Designing a nanobody against a Psychrobacter KTSC domain

The target is a KTSC domain-containing protein from Psychrobacter, and the binder is a 121-residue nanobody.

Target sequence: MFLVIQNDTINLNDISRISKEGSTIKVYFISQSSAAVYEYDTESDASEVEYKIFKNLEEKKLVV

Starting nanobody: QVQLQESGGGLVQAGGSLRLSCAASGRTSGIISMGWYRQAPGKERELVATIIRADLLIYADSVRGRFTIARDNAKNTVYLQMNSLNPEDTAVYYCNAEERDRYTGKEENYWGQGTQVTVSS

Structure prediction before any mutation:
Amino acid sequence: MFLVIQNDTINLNDISRISKEGSTIKVYFISQSSAAVYEYDTESDASEVEYKIFKNLEEKKLVV
Amino acid sequence: QVQLQESGGGLVQAGGSLRLSCAASGRTSGIISMGWYRQAPGKERELVATIIRADLLIYADSVRGRFTIARDNAKNTVYLQMNSLNPEDTAVYYCNAEERDRYTGKEENYWGQGTQVTVSS
């Protein structure tokens, strides 16, 4: 499984953690120390994006 | 409350291309994502591609570099461009739409009837 987000291509297996602060999503990686930061127009938009990423992580990796 | 109409399936030779279309109708304002799943005989249904808000795309590894999902928000239509097809892509392809109520958190999934894609060697 891989995702394309704001022109980035990310392997779902490389994601160690995601977080949301307001309308900003931060994605952390196993393979590197720096996080990717994605800004959205509204908190609602960011929440929908966070939900879909997390749901696919859950189905693939049984995220706890 | 949401109806999905698929089209574009059929028989194609290996190395060929097809484009699937899925139009949503009814109460579409709550749809957060649309996508495609496929099921081959004797296998579980698997995600092929999904698109959220036109700016988050999720793909199966098996279709990387070959399939592209796109959404026309004005038509509430999602497309799956399938290139470099091989016999292992043979399956029934199902359109999916997910609706989520932001206040209650309730999720609803809508499915098309399925369209057969057959890739001959």
């Amino acid at each position: 499984m891989f995702l394309v987000i704001q022109n980035d291509t990310i392997n779902l297996n490389d994601i160690s953690r995601i977080s949301k602060e307001g309308s900003t999503i931060k994605v952390y990686f196993i393979s590197q120390s720096s996080a990717a930061v994605y800004e959205y127009d509204t908190e609602s938009d960011a929440s929908e994006v966070e939900y879909k990423i997390f749901k696919n992580l859950e189905e693939k990796k049984l995220v706890v | 409350q949401v109806q999905l109409q698929e089209s574009g399936g059929g028989l194609v030779q290996a190395g060929g291309s097809l484009r699937l279309s899925c139009a949503a109708s009814g109460r579409t304002s709550g749809i957060i994502s649309m996508g495609w799943y496929r099921q081959a005989p004797g296998k579980e249904r698997e995600l092929v591609a999904t698109i959220i808000r036109a700016d988050l795309l999720i793909y199966a590894d098996s279709v990387r570099g070959r399939f592209t999902i796109a959404r026309d928000n004005a038509k509430n239509t999602v497309y799956l461009q399938m290139n470099s097809l091989n016999p292992e892509d043979t399956a029934v392809y199902y359109c999916n739409a997910e609706e989520r109520d932001r206040y209650t958190g309730k999720e609803e999934n809508y499915w098309g009837q399925g369209t057969q894609v057959t890739v001959s060697s």

The site has two parts: the target's N-terminal stretch, M1 to Q6, which is mostly strand, and a helix running from about S44 to K60. In the starting design, the binder's CDR2 pairs with the strand, while all three CDRs touch the helix. Numbering is sequential along each chain and follows no antibody scheme.

Every structure and outcome here is computed, and none is measured. Each variant is made from, and compared with, the reference, meaning the best design so far.

1. How does Y59H compare with the reference in affinity? It is predicted to fall short. The binder's Y59, in CDR2, makes a backbone hydrogen bond with the target's F2 and rests against that residue. Histidine is smaller and more polar, so it may cover F2 less well, but the variant has no reliable pose to check.

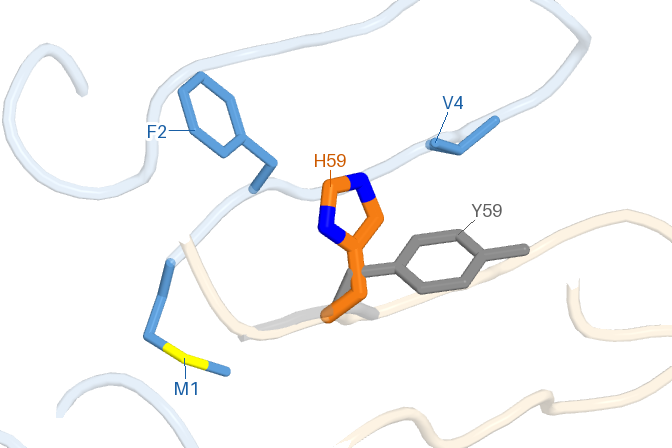
Y59H near the target's M1, F2 and V4, with the old side chain gray, the new one orange and target residues blue. The close-ups each come from a single predicted structure, whose polar contacts are dashed; the text follows the consensus of the predictions, so the two can differ.

2. Does I58W make the association less stable? Yes, modelled stability drops. The binder's I58, in CDR2, lies against N56 of the target helix. Tryptophan may be too bulky here, though the complex is too uncertain to show it.

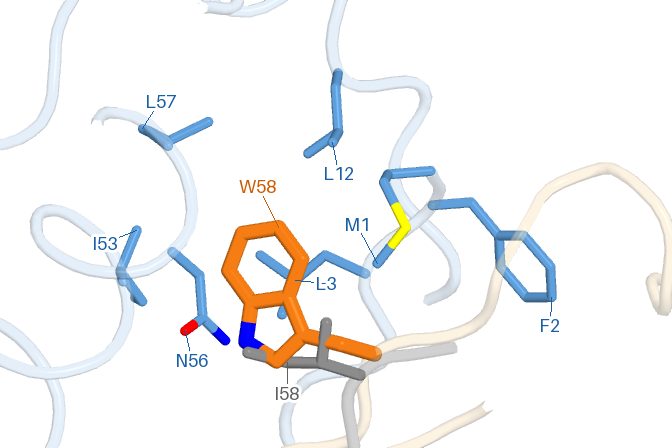
I58W with the target's L3, I53 and N56.

3. Suppose we introduce S33K: what happens to binding? Predicted binding decreases. The binder's S33, in CDR1, hydrogen-bonds to the target's K52. No dependable pose emerges, but placing one lysine beside another plausibly causes repulsion.

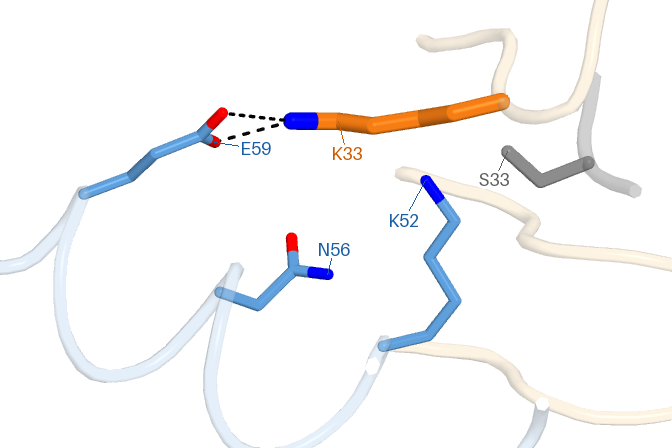
S33K with the target's K52, N56 and E59.

4. True or false: Y59T costs the binder some binding? True, by prediction. Threonine keeps a hydroxyl but lacks the ring that meets the target's F2. That may be the cost, although the model cannot place this variant with confidence.

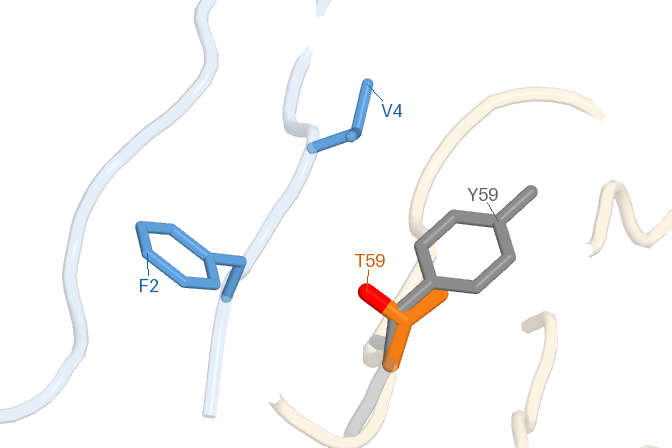
Y59T with the target's F2 and V4.

5. How would you characterise the outcome of D55S? Predicted binding is impaired. The binder's D55, in CDR2, bonds backbone to backbone with the target's Q6. Serine has the same backbone atoms, yet the pose becomes uncertain, and the contacts do not say why.

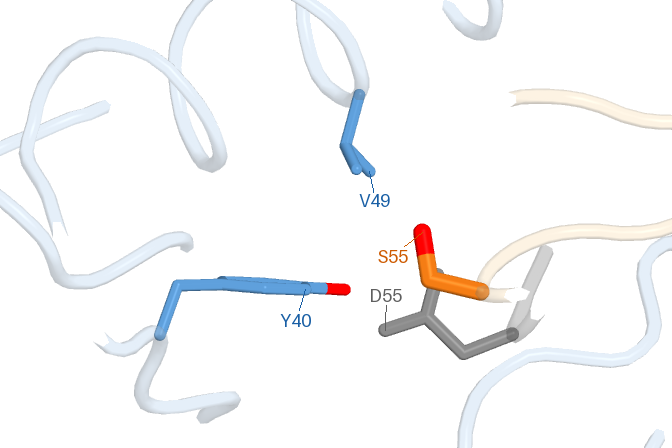
D55S with the target's Y40 and V49.

6. Does L57R/Y59S strengthen binding? No, it is expected to weaken it. The binder's L57 and Y59 pair with the backbone of the target's V4 and F2, respectively, and lie against them. Polar replacements probably suit this greasy strand poorly, but there is no trustworthy pose and the blame cannot be divided.

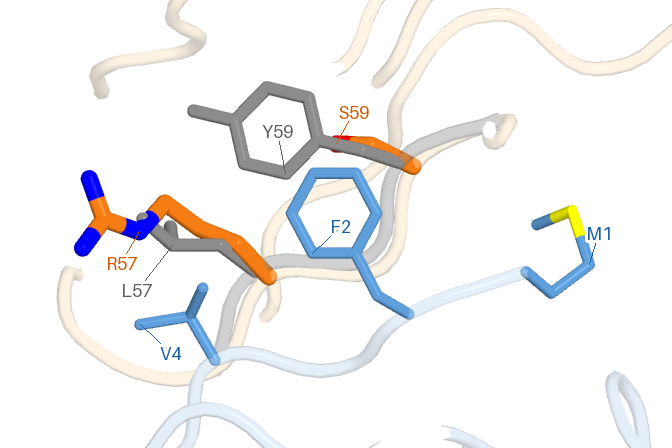
L57R/Y59S with the target's M1, F2 and V4.

7. Where does D101W stand against the reference? It outperforms it in predicted affinity. Neither residue at this CDR3 position touches the target steadily. Elsewhere, the binder's I58 gains contact with the target's L3, and its R53 stops packing against the target's D45. The benefit may be indirect, perhaps through loop shape or the loss of a negative charge. D101W joins the reference.

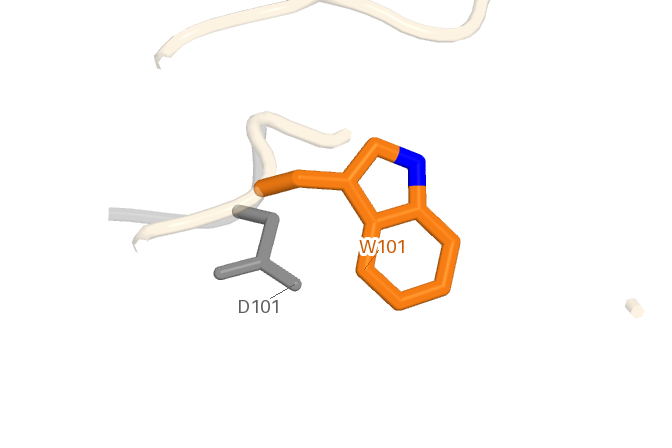
D101W, with no target residue close enough to be drawn.

8. Is the association less stable with Y59L? Yes, much less in the model. The binder's tyrosine now covers the target's F2 and V4. Leucine keeps the backbone bond to F2 but loses that packing, which suggests that being hydrophobic is not enough.

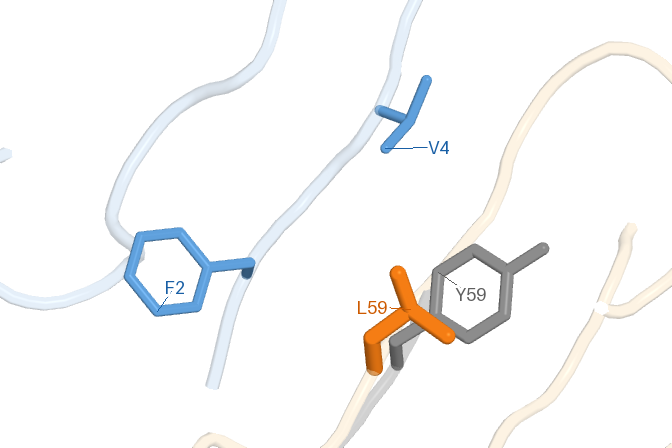
Y59L with the target's F2 and V4.

9. What happens to binding with Y59V? It is predicted to fall sharply. Again the backbone bond to the target's F2 survives, while packing on F2 and V4 disappears. The position seems to need tyrosine's long, flat side chain.

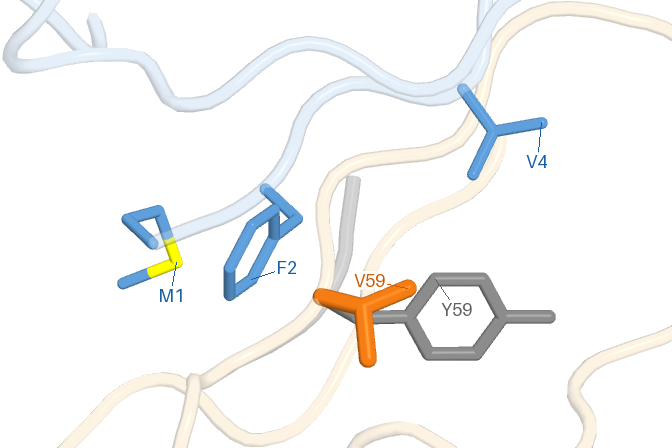
Y59V with the target's M1, F2 and V4.

10. True or false: I31K/S33Q sacrifices some binding? False; predicted binding rises. In CDR1, K31 grazes the target's E48, where isoleucine made no steady contact, and Q33 hydrogen-bonds to the target's N56, where serine bonded to K52. The pose shifts: the binder's L47, I52 and R53 gain the target's K60, N56 and V49, respectively, while some packing on its Y51, L3 and F2 is lost. Neither mutation can be credited alone, and both are carried forward.

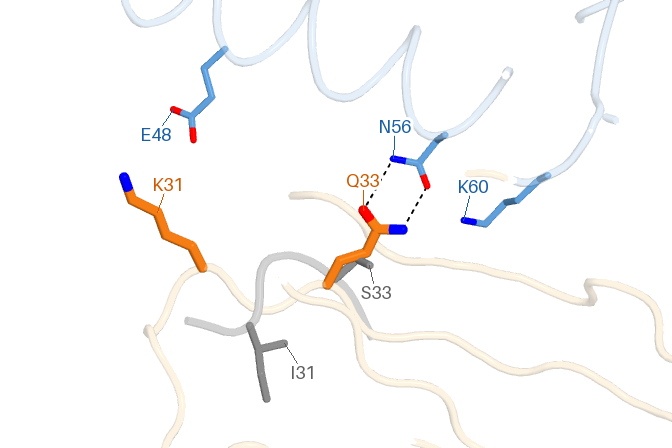
I31K/S33Q with the target's E48, N56 and K60, the old binder laid onto the new pose.

11. What is the outcome of R53S/R102Y? Modelled binding is impaired. The binder's R53, in CDR2, forms a salt bridge with the target's D45 and leans on V49; serine does neither. In CDR3, R102 lies against the target's S47 and Y51, whereas tyrosine meets Y51 and K52. Either mutation could be responsible.

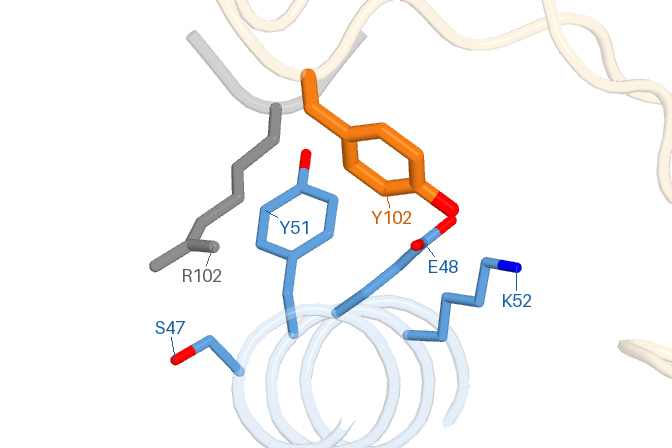
R102Y with the target's S47, E48, Y51 and K52.

12. Does D55E make binding stronger? No, the prediction is weaker binding. Glutamate keeps the charge, the backbone bond and the packing on the target's Q6. Other contacts rearrange, and the binder's E98 loses its salt bridge to the target's K60. Charge alone is apparently insufficient here.

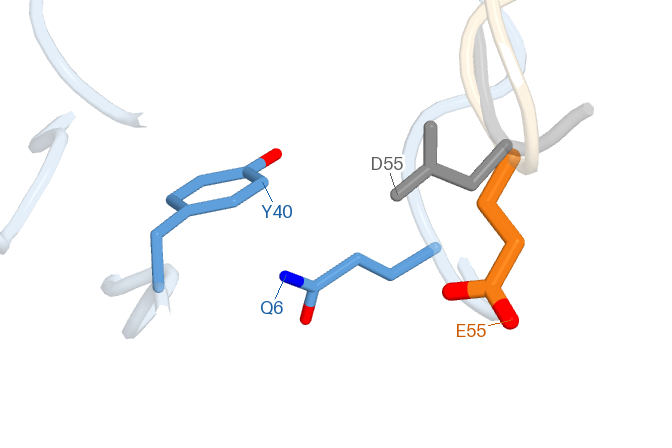
D55E with the target's Q6 and Y40.

13. How does R100Y measure up to the reference? Its predicted affinity is higher. The binder's R100, in CDR3, touches the target's K55 and forms a salt bridge with E59. Tyrosine gives up the bridge and lies against both. A ring may suit their long side chains while removing a positive charge near K55. R100Y enters the reference.

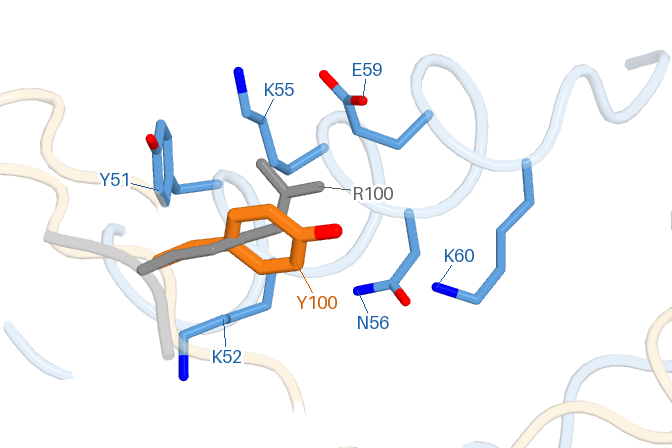
R100Y with target helix residues including K55 and E59.

14. Does L56W/Y59S destabilise the association? Yes, greatly, in the model. The binder's L56, in CDR2, nestles against the target's L3, I5 and I53. Tryptophan also reaches I25 and V49 and hydrogen-bonds to Y40, while S59 keeps its backbone bond but trades the target's V4 for F2. More contacts do not ensure a better design. Since every single replacement of Y59 has hurt, tryptophan itself may not be at fault.

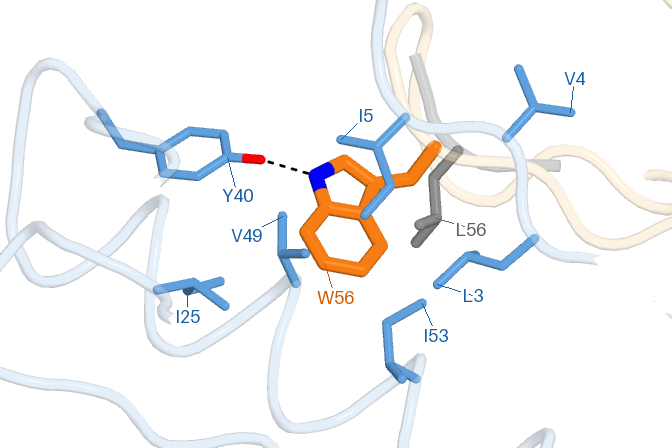
L56W with the target's L3, I5, I25, Y40, V49 and I53.

15. Suppose we make I52Q/D55L: what does binding do? It decreases steeply in the prediction. The binder's I52 sits against the target's K52 and N56, and D55 against Q6. These CDR2 mutations make a hydrophobic residue polar and a charged one hydrophobic, but without a credible pose their effects cannot be traced.

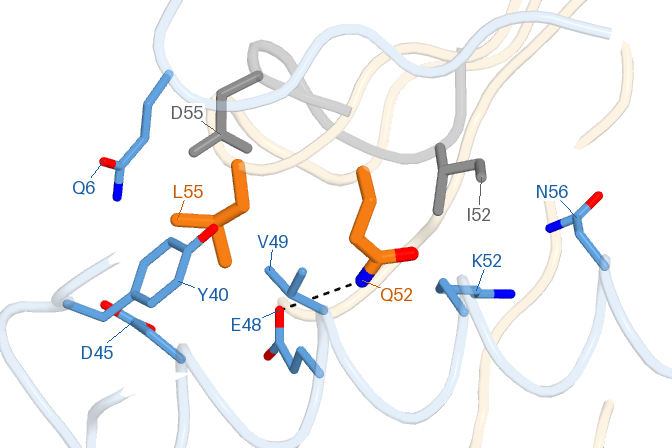
I52Q/D55L with target residues including Q6, K52 and N56.

16. True or false: D55G/L56V loses binding? True, and the predicted loss is large. Glycine keeps the backbone bond to the target's Q6 but not the packing. Valine touches the target's V49 in place of L3, I5 and I53, and the binder's Y100 leaves the target's K55 and E59. Both smaller side chains may contribute.

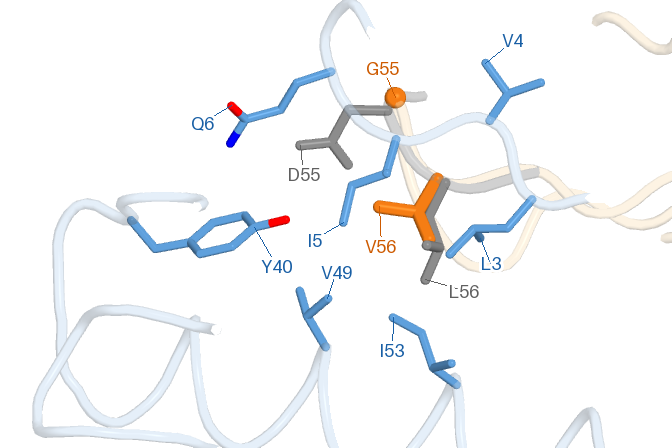
D55G/L56V with target residues including L3, I5, Q6, V49 and I53.

17. How would you describe the effect of R53L? Predicted binding is essentially unchanged, and the reference stays. Leucine loses the salt bridge to the target's D45 but keeps the contact with V49. The bridge therefore looks dispensable, and the packing, which serine lacked, may matter more.

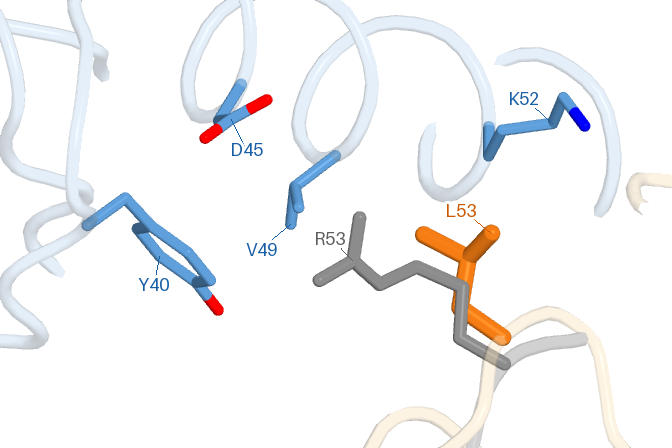
R53L with the target's Y40, D45, V49 and K52.

18. Does Q33V strengthen binding? No, computed binding gets weaker. Valine cannot make glutamine's hydrogen bond to the target's N56 and only brushes K52. The binder's E98 also loses the target's K60, and its Y100 loses E59. A neutral polar side chain that reaches N56 seems useful.

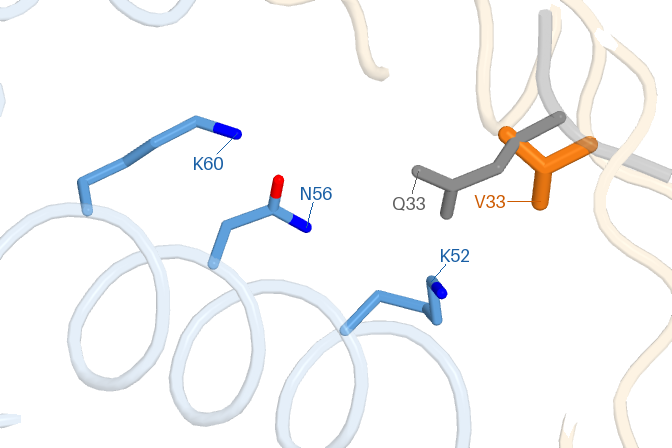
Q33V with the target's K52, N56 and K60.

19. How does D55G alone compare with the reference? It falls far short in predicted affinity. Glycine loses the target's Q6 and merely skims V4. The pose shifts, and the binder's Q33 moves from the target's N56 to K52. Aspartate may hold CDR2 in a shape that neither flexible glycine nor the other replacements preserve.

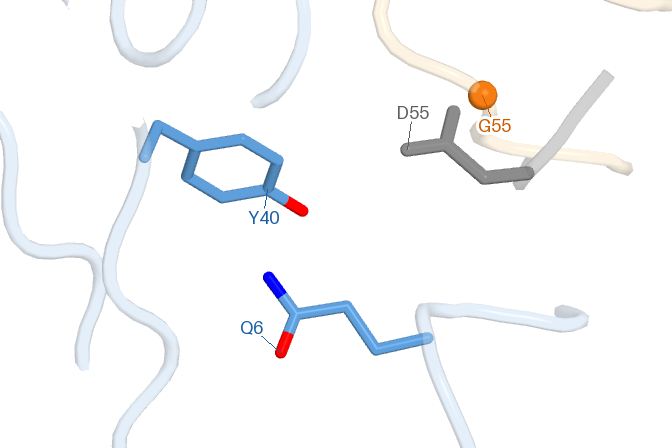
D55G with the target's Q6 and Y40.

The best design is the variant from step 13, carrying I31K/S33Q/R100Y/D101W. It is predicted to bind far better than the start, with a confidently modelled interface.

Final sequence: QVQLQESGGGLVQAGGSLRLSCAASGRTSGKIQMGWYRQAPGKERELVATIIRADLLIYADSVRGRFTIARDNAKNTVYLQMNSLNPEDTAVYYCNAEEYWRYTGKEENYWGQGTQVTVSS

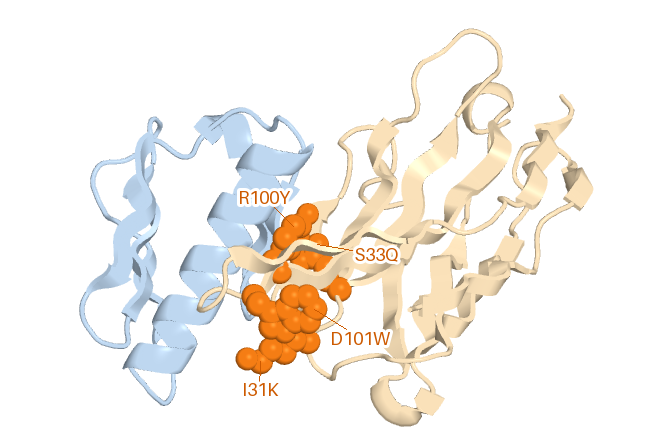
The final complex, with the target pale blue, the binder pale orange and side chains that differ from the start as orange spheres.

So what does this target want? Along its strand, the predictions favor the original CDR2, with the binder's D55, L57 and Y59 pairing with the backbone of the target's Q6, V4 and F2. Aspartate at 55 and tyrosine at 59 beat every substitute tried. The binder's L56 covers the target's L3, I5 and I53, although it was never changed alone.

Along the helix, they favor glutamine at binder position 33 for the target's N56, tyrosine at 100 against the target's K55 and E59, and either arginine or leucine at 53 to reach the target's V49. Tryptophan at binder position 101 helps without steady contact, and K31 is supported only in combination with Q33. The predictions argue against lysine or valine at binder position 33, tryptophan at 58, and replacing D55 or Y59 on the assumption that backbone bonds make their side chains expendable.